Engineer: A phenylalanine in a loop marks this site, alongside leucines and isoleucines on nearby helices. The target is a response regulator from Arcobacteraceae, possibly a single domain of it, and the binder is a 70-residue minibinder.

Target: MKVLIVDDESLALARLKRVLNDNNIFDVAEFSDPLEAIKEISKTKFDAAFLDISMPNFSGLELAELILNIEPKTFIVFQTAYEEYALDAFKKGGMGYLLKPVEDIELKKTLQKISLYKEEKVNSSKKF

Starting binder: SSEKERRKEGARKVIEELLRRAEEIKRESGGKPTEQVKRIVEVALELLEIFSDDEEEKEKFKKIVEKILQ

Predicted starting complex, target first:
């Protein structure tokens, strides 16, 4: 499983990477700058992207749209300190939503959704 | 081949969105190509070189970029 994480706060990146590693997700690309993340998605396919919503210059909502234009099979998870973004997140292609600080229990539930999503995409391609 | 064409179309949409965003920021900054505008344009050009094999398309986008950077 190859995962992208984008958050303009370095401590938030380190924390999310740590919780991902504790759940045996080690193939993690991290960026504090959404423009650098955009360059990476043009070169690398990611199974999932964990995006902070509130970033300067490009919101996580805008970044999700750009990712999905290139890789529509990427599982988008939004992160925020604010509950009021949930509806907009799902309208922008979000499939998961985490409140900060990200807790291990909620990450595990999200990782289960990602795994099921990957299996459904693979089976759908083969069945089609 | 069809996945390659889909990725080209997706990349074209991303390039167009990046350039629209750069023009918006330039306009909000009094018509000056700030460092932010230059960074966005750089990313758009990099995507163009990766995904486009059409020289007419490349020339079209490069002319748009030149106007943004003025």
């Amino acid at each position: 499983m190859k995962v992208l994480i984008v958050d303009d706060e370095s401590l938030a990146l380190a924390r999310l990477k740590r919780v991902l590693n504790d759940n045996n997700i080690f193939d993690v690309a991290e960026f504090s700058d959404p423009l650098e993340a955009i360059k990476e998605i043009s070169k690398t396919k990611f199974d999932a992207a964990f995006l902070d919503i509130s970033m300067p210059n490009f919101s996580g909502l805008e970044l999700a749209e750009l990712i999905l234009n290139i890789e529509p099979k990427t599982f988008i998870v939004f992160q925020t300190a604010y509950e009021e973004y949930a509806l907009d997140a799902f309208k922008k292609g979000g499939m998961g939503y985490l409140l900060k600080p990200v807790e291990d229990i909620e990450l595990k539930k999200t990782l289960q959704k990602i795994s099921l999503y990957k299996e459904e995409k693979v089976n759908s391609s083969k069945k089609f | 081949s069809s996945e390659k064409e889909r990725r080209k179309e997706g990349a074209r949409k991303v390039i167009e969105e990046l350039l629209r965003r750069a023009e918006e920021i330039k306009r909000e900054s009094g018509g000056k190509p700030t460092e932010q505008v230059k960074r966005i344009v750089e990313v758009a050009l990099e995507l163009l070189e990766i995904f486009s094999d059409d020289e007419e398309e490349k020339e079209k986008f490069k002319k748009i970029v030149e106007k943004i950077l003025q």

Analyst: Every structure and outcome here is a computed prediction, untested by experiment.

Engineer: Do E9R and R21K, in the binder's first helix, do anything to binding at all?

Analyst: Yes, they strengthen predicted binding, and this design becomes the current lead. Arg21 only grazes the target, whereas Lys21 hydrogen-bonds to the backbone of target Asn57, rests against Phe58 and forms a salt bridge with Glu62. Binder position 9 has no lasting contact either way, so Lys21 is the likelier cause, though the replacements come together.

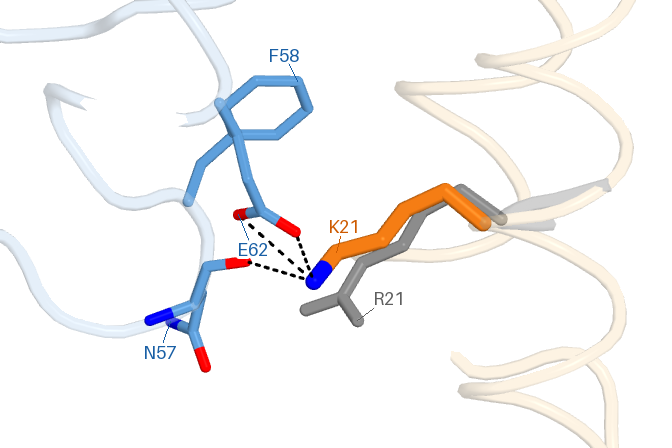
R21K beside target Asn57, Phe58 and Glu62, with the old side chain gray, the new one orange and target residues blue. These views use one predicted model apiece and draw its polar contacts as dashes; only those that persist from model to model count as bonds in the text.

Engineer: My colleague thinks K21R with F51M binds more poorly than the current lead. Is that true?

Analyst: Yes, the prediction agrees, so neither is kept. Arg21 holds the salt bridge to target Glu62 but loses Asn57 and Phe58. In the binder's second helix, Met51 hardly reaches target Ser42, where Phe51 sits. New packing of binder Leu47 and Ile50 against target Ile38 and Lys43 apparently fails to compensate.

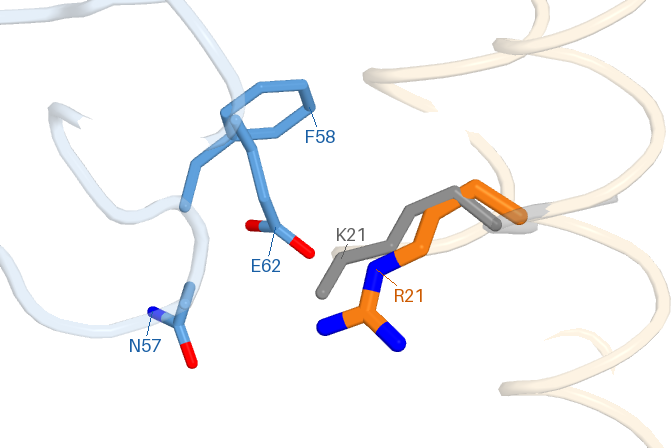
K21R with target Asn57, Phe58 and Glu62.

Engineer: True or false: Q36I, in the second helix, would boost affinity.

Analyst: True, predicted affinity rises sharply, and Ile36 joins the current lead. Both side chains lie against target Asn57, so the contacts alone don't explain it. Isoleucine may be easier to bury there, having no amide to strip of water.

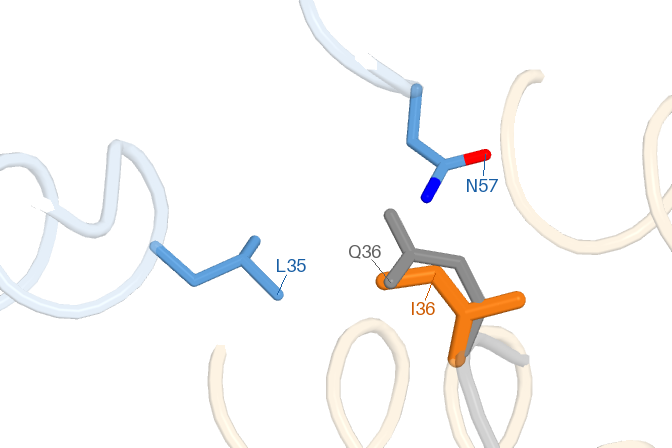
Q36I with target Leu35 and Asn57.

Engineer: Does R7Y, early in the first helix, affect binding?

Analyst: Yes, it greatly weakens modelled binding and is dropped. Arg7 forms a salt bridge with target Glu71 and a hydrogen bond to the Ser42 backbone. Tyrosine trades these for packing against target Ile70. That seems a poor exchange, even though binder Glu3 gains a salt bridge to target Lys45.

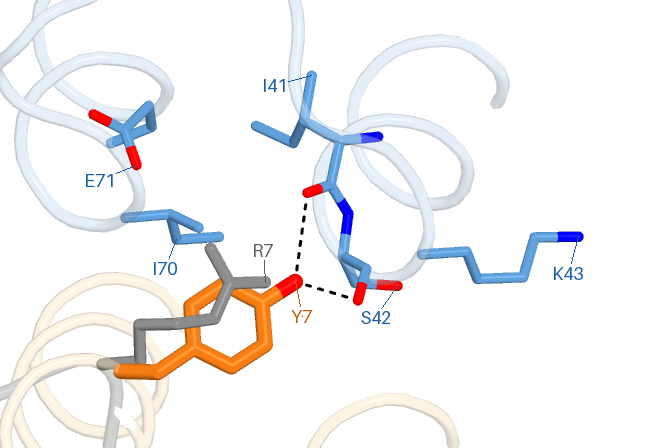
R7Y with target Ser42, Ile70 and Glu71.

Engineer: My colleague expects R39I, in the second helix, to bind less well than the current lead. Your opinion?

Analyst: It is predicted to bind far less well, so Arg39 stays. The arginine pairs with target Asp33 and leans on Leu35. With isoleucine, the binder has no reliable placement, leaving no new contacts to interpret.

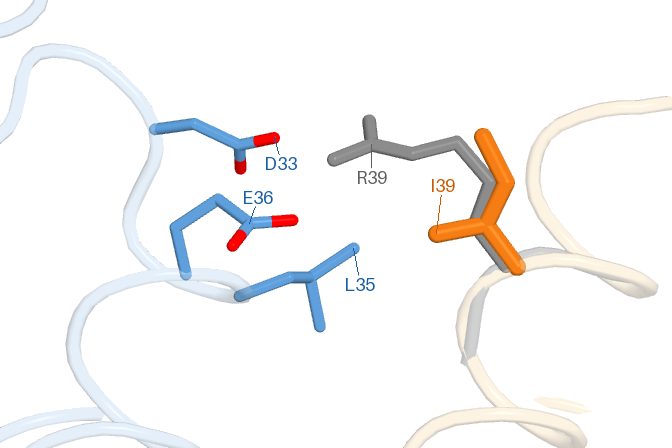
R39I with target Asp33, Leu35 and Glu36.

Engineer: True or false: R39D would raise affinity.

Analyst: False; computed affinity stays about level, and the current lead keeps Arg39. Aspartate loses the salt bridge to target Asp33 and only brushes Leu35, so that bridge looks dispensable. Isoleucine's trouble may instead be its greasy, beta-branched side chain at a helical position that prefers a charged one.

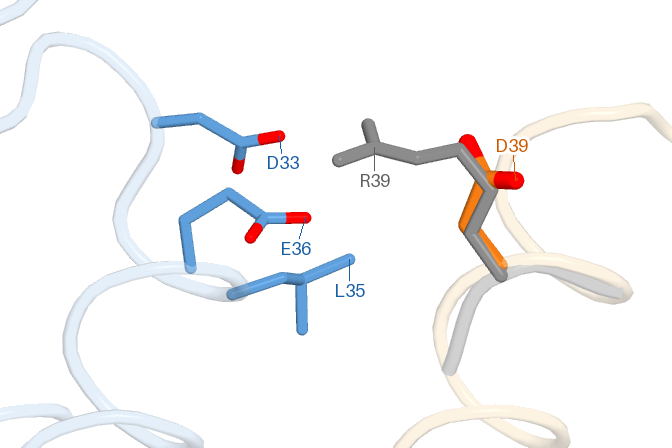
R39D with target Asp33, Leu35 and Glu36.

Engineer: Does K13I, in the first helix, make any difference?

Analyst: Yes, it strengthens predicted binding and is carried forward. Lysine and isoleucine both contact target Asn69, while binder Arg6 loses a salt bridge to target Glu71. The contacts offer no clear reason, though a compact, uncharged side chain may settle more easily against Asn69.

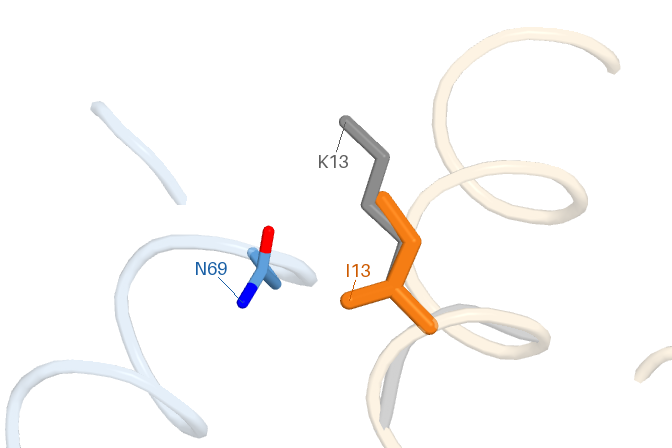
K13I with target Asn69.

Engineer: Does E17F, a turn further along, bind more poorly than the current lead, as my colleague suspects?

Analyst: No, predicted binding is comparable, and the replacement isn't adopted. Glu17 touches target Leu66, and the phenylalanine ring extends to Phe58 and Glu62 as well. Broader contact brings no evident gain here.

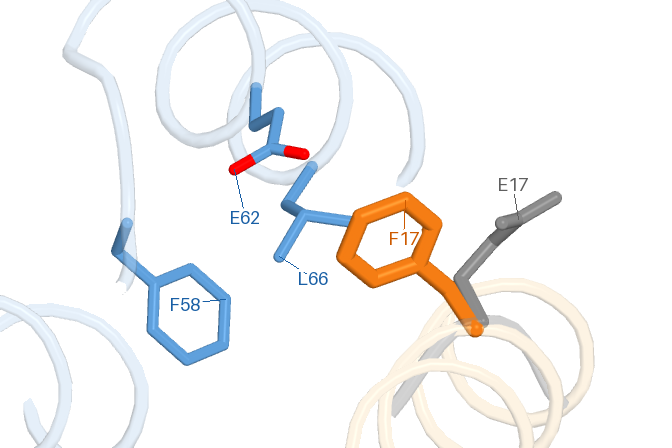
E17F with target Phe58, Glu62 and Leu66.

Engineer: True or false: V14L, K21G, E46Q and L47Y together would boost affinity.

Analyst: False; expected affinity falls steeply, and all are discarded. No dependable pose emerges. In the current lead, Val14 sits against target Leu66 and Ile70, Glu46 pairs with target Lys39, and Leu47 skims target Ile38 and Ser42. Larger residues at 14 and 47 could crowd the interface, Gln46 lacks the charge, and glycine removes Lys21's side chain. The blame can't be divided.

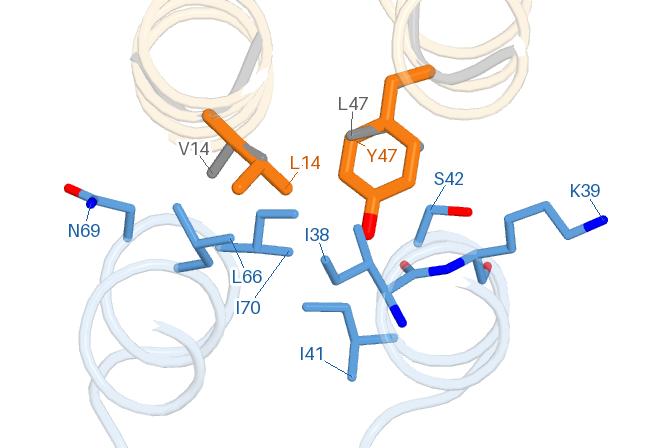
V14L and L47Y laid onto the earlier design's pose, with target Ile38, Ser42, Leu66 and Ile70.

Engineer: Do V14Y, R39N, V43Y and E46A change binding?

Analyst: Yes, they weaken it severely in the prediction, so the current lead stands. This design can't be placed with confidence either. Binder Val43 nestles against target Leu35, Ile38 and Lys39, and tyrosines there and at 14 may be too bulky. The side chains that pair with target Asp33 and Lys39 also go, so no single cause is isolated.

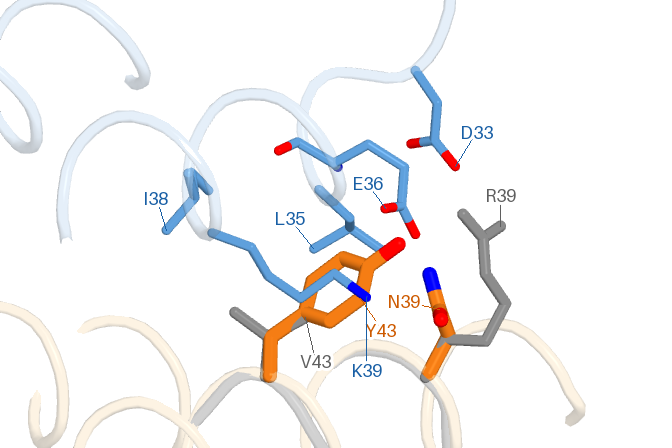
V43Y and R39N laid onto the earlier design's pose, with target Asp33, Leu35, Ile38 and Lys39.

Engineer: My colleague thinks a design with E17P, L18Y, I36V and L47I binds more weakly. Do you agree?

Analyst: Yes, modelled binding is much weaker, and nothing is kept. Its position on the target is uncertain. Proline at 17 could disrupt the first helix, and tyrosine may not fit where Leu18 meets target Ile38 and Phe58. The subtler replacements at 36, by target Asn57, and 47, by Ile38 and Ser42, can't be judged separately.

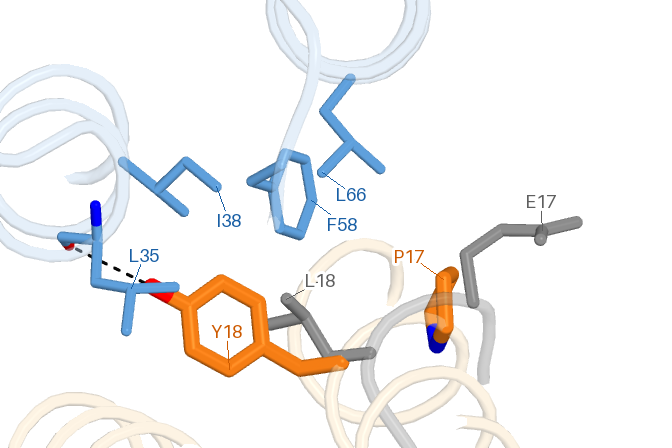
L18Y and E17P with target Leu35, Ile38, Phe58 and Leu66.

Engineer: True or false: G10V, E17F, E24R and V43L together would boost affinity.

Analyst: True, predicted affinity goes up, making this the current lead. Val10 presses against target Ser42 and Ile70, where glycine makes little contact. Phe17 spans target Ile38, Phe58, Glu62 and Leu66. Arg24 forms a salt bridge with target Glu62, whereas Glu24 has no steady partner, and Leu43 keeps valine's neighbours.

The pose also shifts: binder Val14 meets target Ser42, and binder Arg6 leaves target Ile70 and Pro72. Since E17F alone is neutral, the gain probably comes from other replacements or the combination.

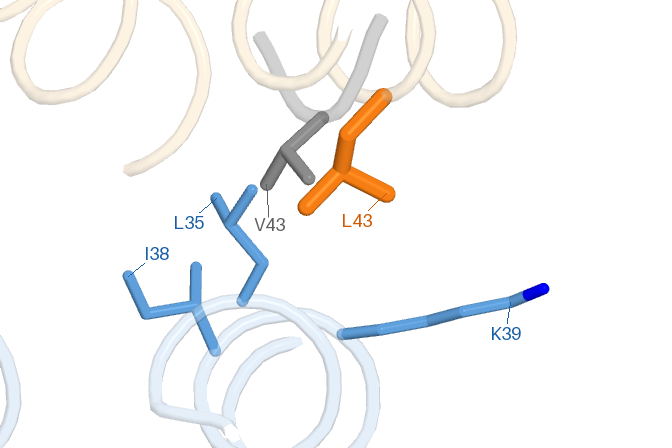
V43L with target Leu35, Ile38 and Lys39.

Engineer: Does L18Q do anything to binding?

Analyst: Yes, it weakens computed binding drastically, so Leu18 stays. The leucine lies against target Ile38, and with glutamine no trustworthy pose appears. A polar amide probably suits this hydrophobic spot poorly, and might also unsettle the binder's own fold.

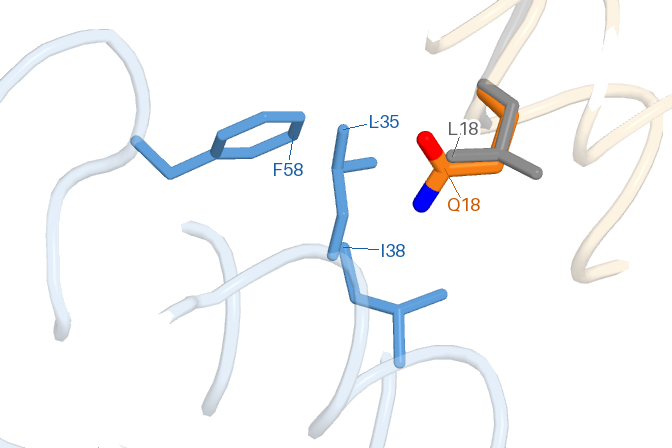
L18Q laid onto the earlier design's pose, with target Leu35, Ile38 and Phe58.

Engineer: My colleague believes the reversal L43V binds more poorly than the current lead. Is that so?

Analyst: No, predicted binding is similar, and Leu43 remains. Valine keeps target Leu35 and Lys39 but loses Ile38, while binder Leu18 picks up target Phe58. Either residue seems to serve, which suggests V43L contributes little to the earlier gain.

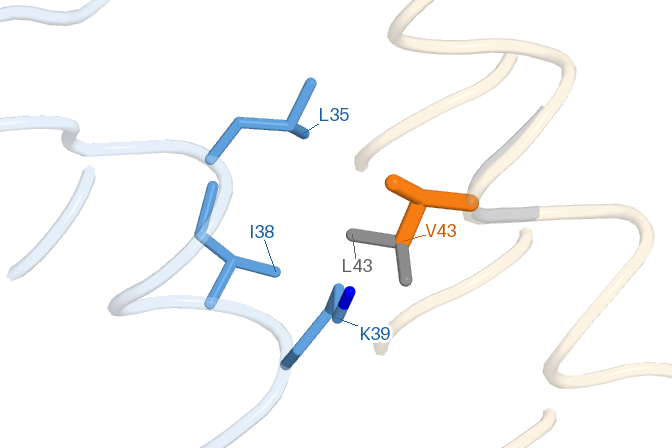
L43V with target Leu35, Ile38 and Lys39.

Engineer: True or false: R9Q, K21R, L43M and E46R would improve affinity.

Analyst: False; modelled affinity drops a long way, and the design is set aside. Arg46 puts a positive charge near target Lys39, where Glu46 makes a salt bridge. Met43 loses target Ile38, Gln9 gives up a faint touch on target Asn69 and Ile70, and binder Ile13 slips off Asn69. Arg21 preserves lysine's contacts this time. The charge reversal is a plausible culprit, but it isn't isolated.

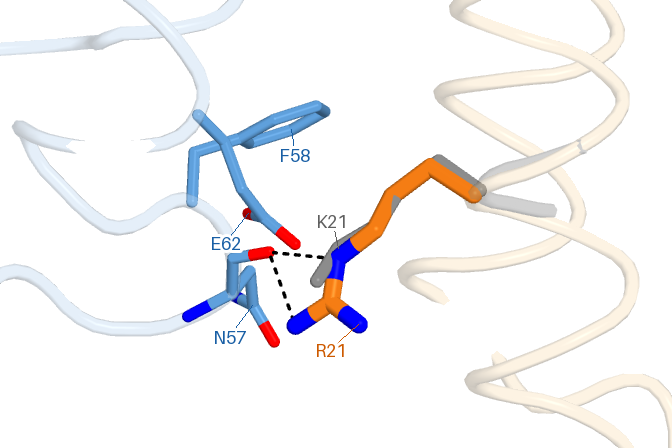
K21R with target Asn57, Phe58 and Glu62.

Engineer: Do L18M and E46Q have any effect?

Analyst: Yes, predicted binding is far weaker, and neither is kept. Met18 still meets target Ile38, but binder Leu43 loses that contact, and Gln46 no longer holds target Lys39. The missing salt bridge may be responsible, though methionine could also disturb the packing.

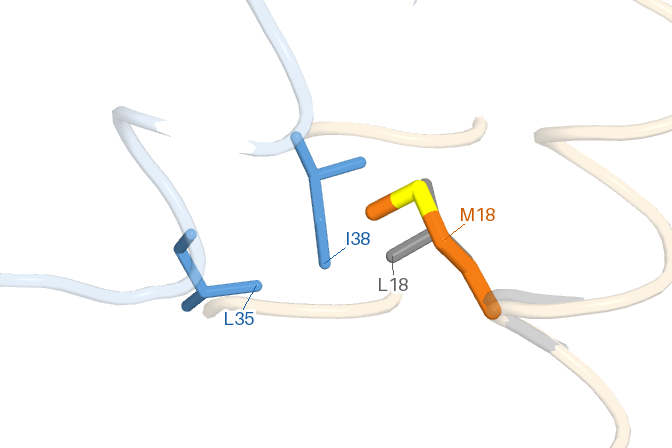
L18M with target Leu35 and Ile38.

Engineer: Which design comes out best overall?

Analyst: The one carrying E9R, G10V, K13I, E17F, R21K, E24R, Q36I and V43L. It is predicted to bind far better than the start, with a confidently modelled interface.

Final binder: SSEKERRKRVARIVIEFLLRKAERIKRESGGKPTEIVKRIVELALELLEIFSDDEEEKEKFKKIVEKILQ

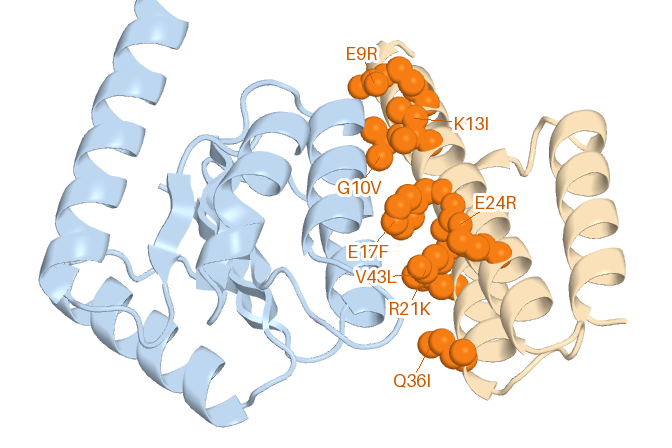
The whole final complex, with the target pale blue, the binder pale orange and side chains that differ from the start as orange spheres.

Engineer: What does this target want from a binder?

Analyst: The predictions favor a hydrophobic face across two helices, edged with complementary charges. On the binder's first helix, Val10 and Val14 cover target Ser42, Phe17 lies against target Phe58 and Leu66, and Leu18 meets target Ile38. On the second, Ile40 and either leucine or valine at 43 cover target Leu35. The clearest individual gains come from isoleucines at 36 and 13, against target Asn57 and Asn69.

At the edges, they favor Lys21 and Arg24 facing target Glu62, and Glu46 facing target Lys39, although that evidence comes from grouped replacements. Binder position 7 prefers arginine to tyrosine, and 39 accepts arginine or aspartate but not isoleucine.

They argue against glutamine at binder position 18. Less certainly, they also disfavor proline or glycine in the middle of the first helix, bulkier residues at 14, tyrosine at 18, 43 or 47, and losing the negative charge at 46.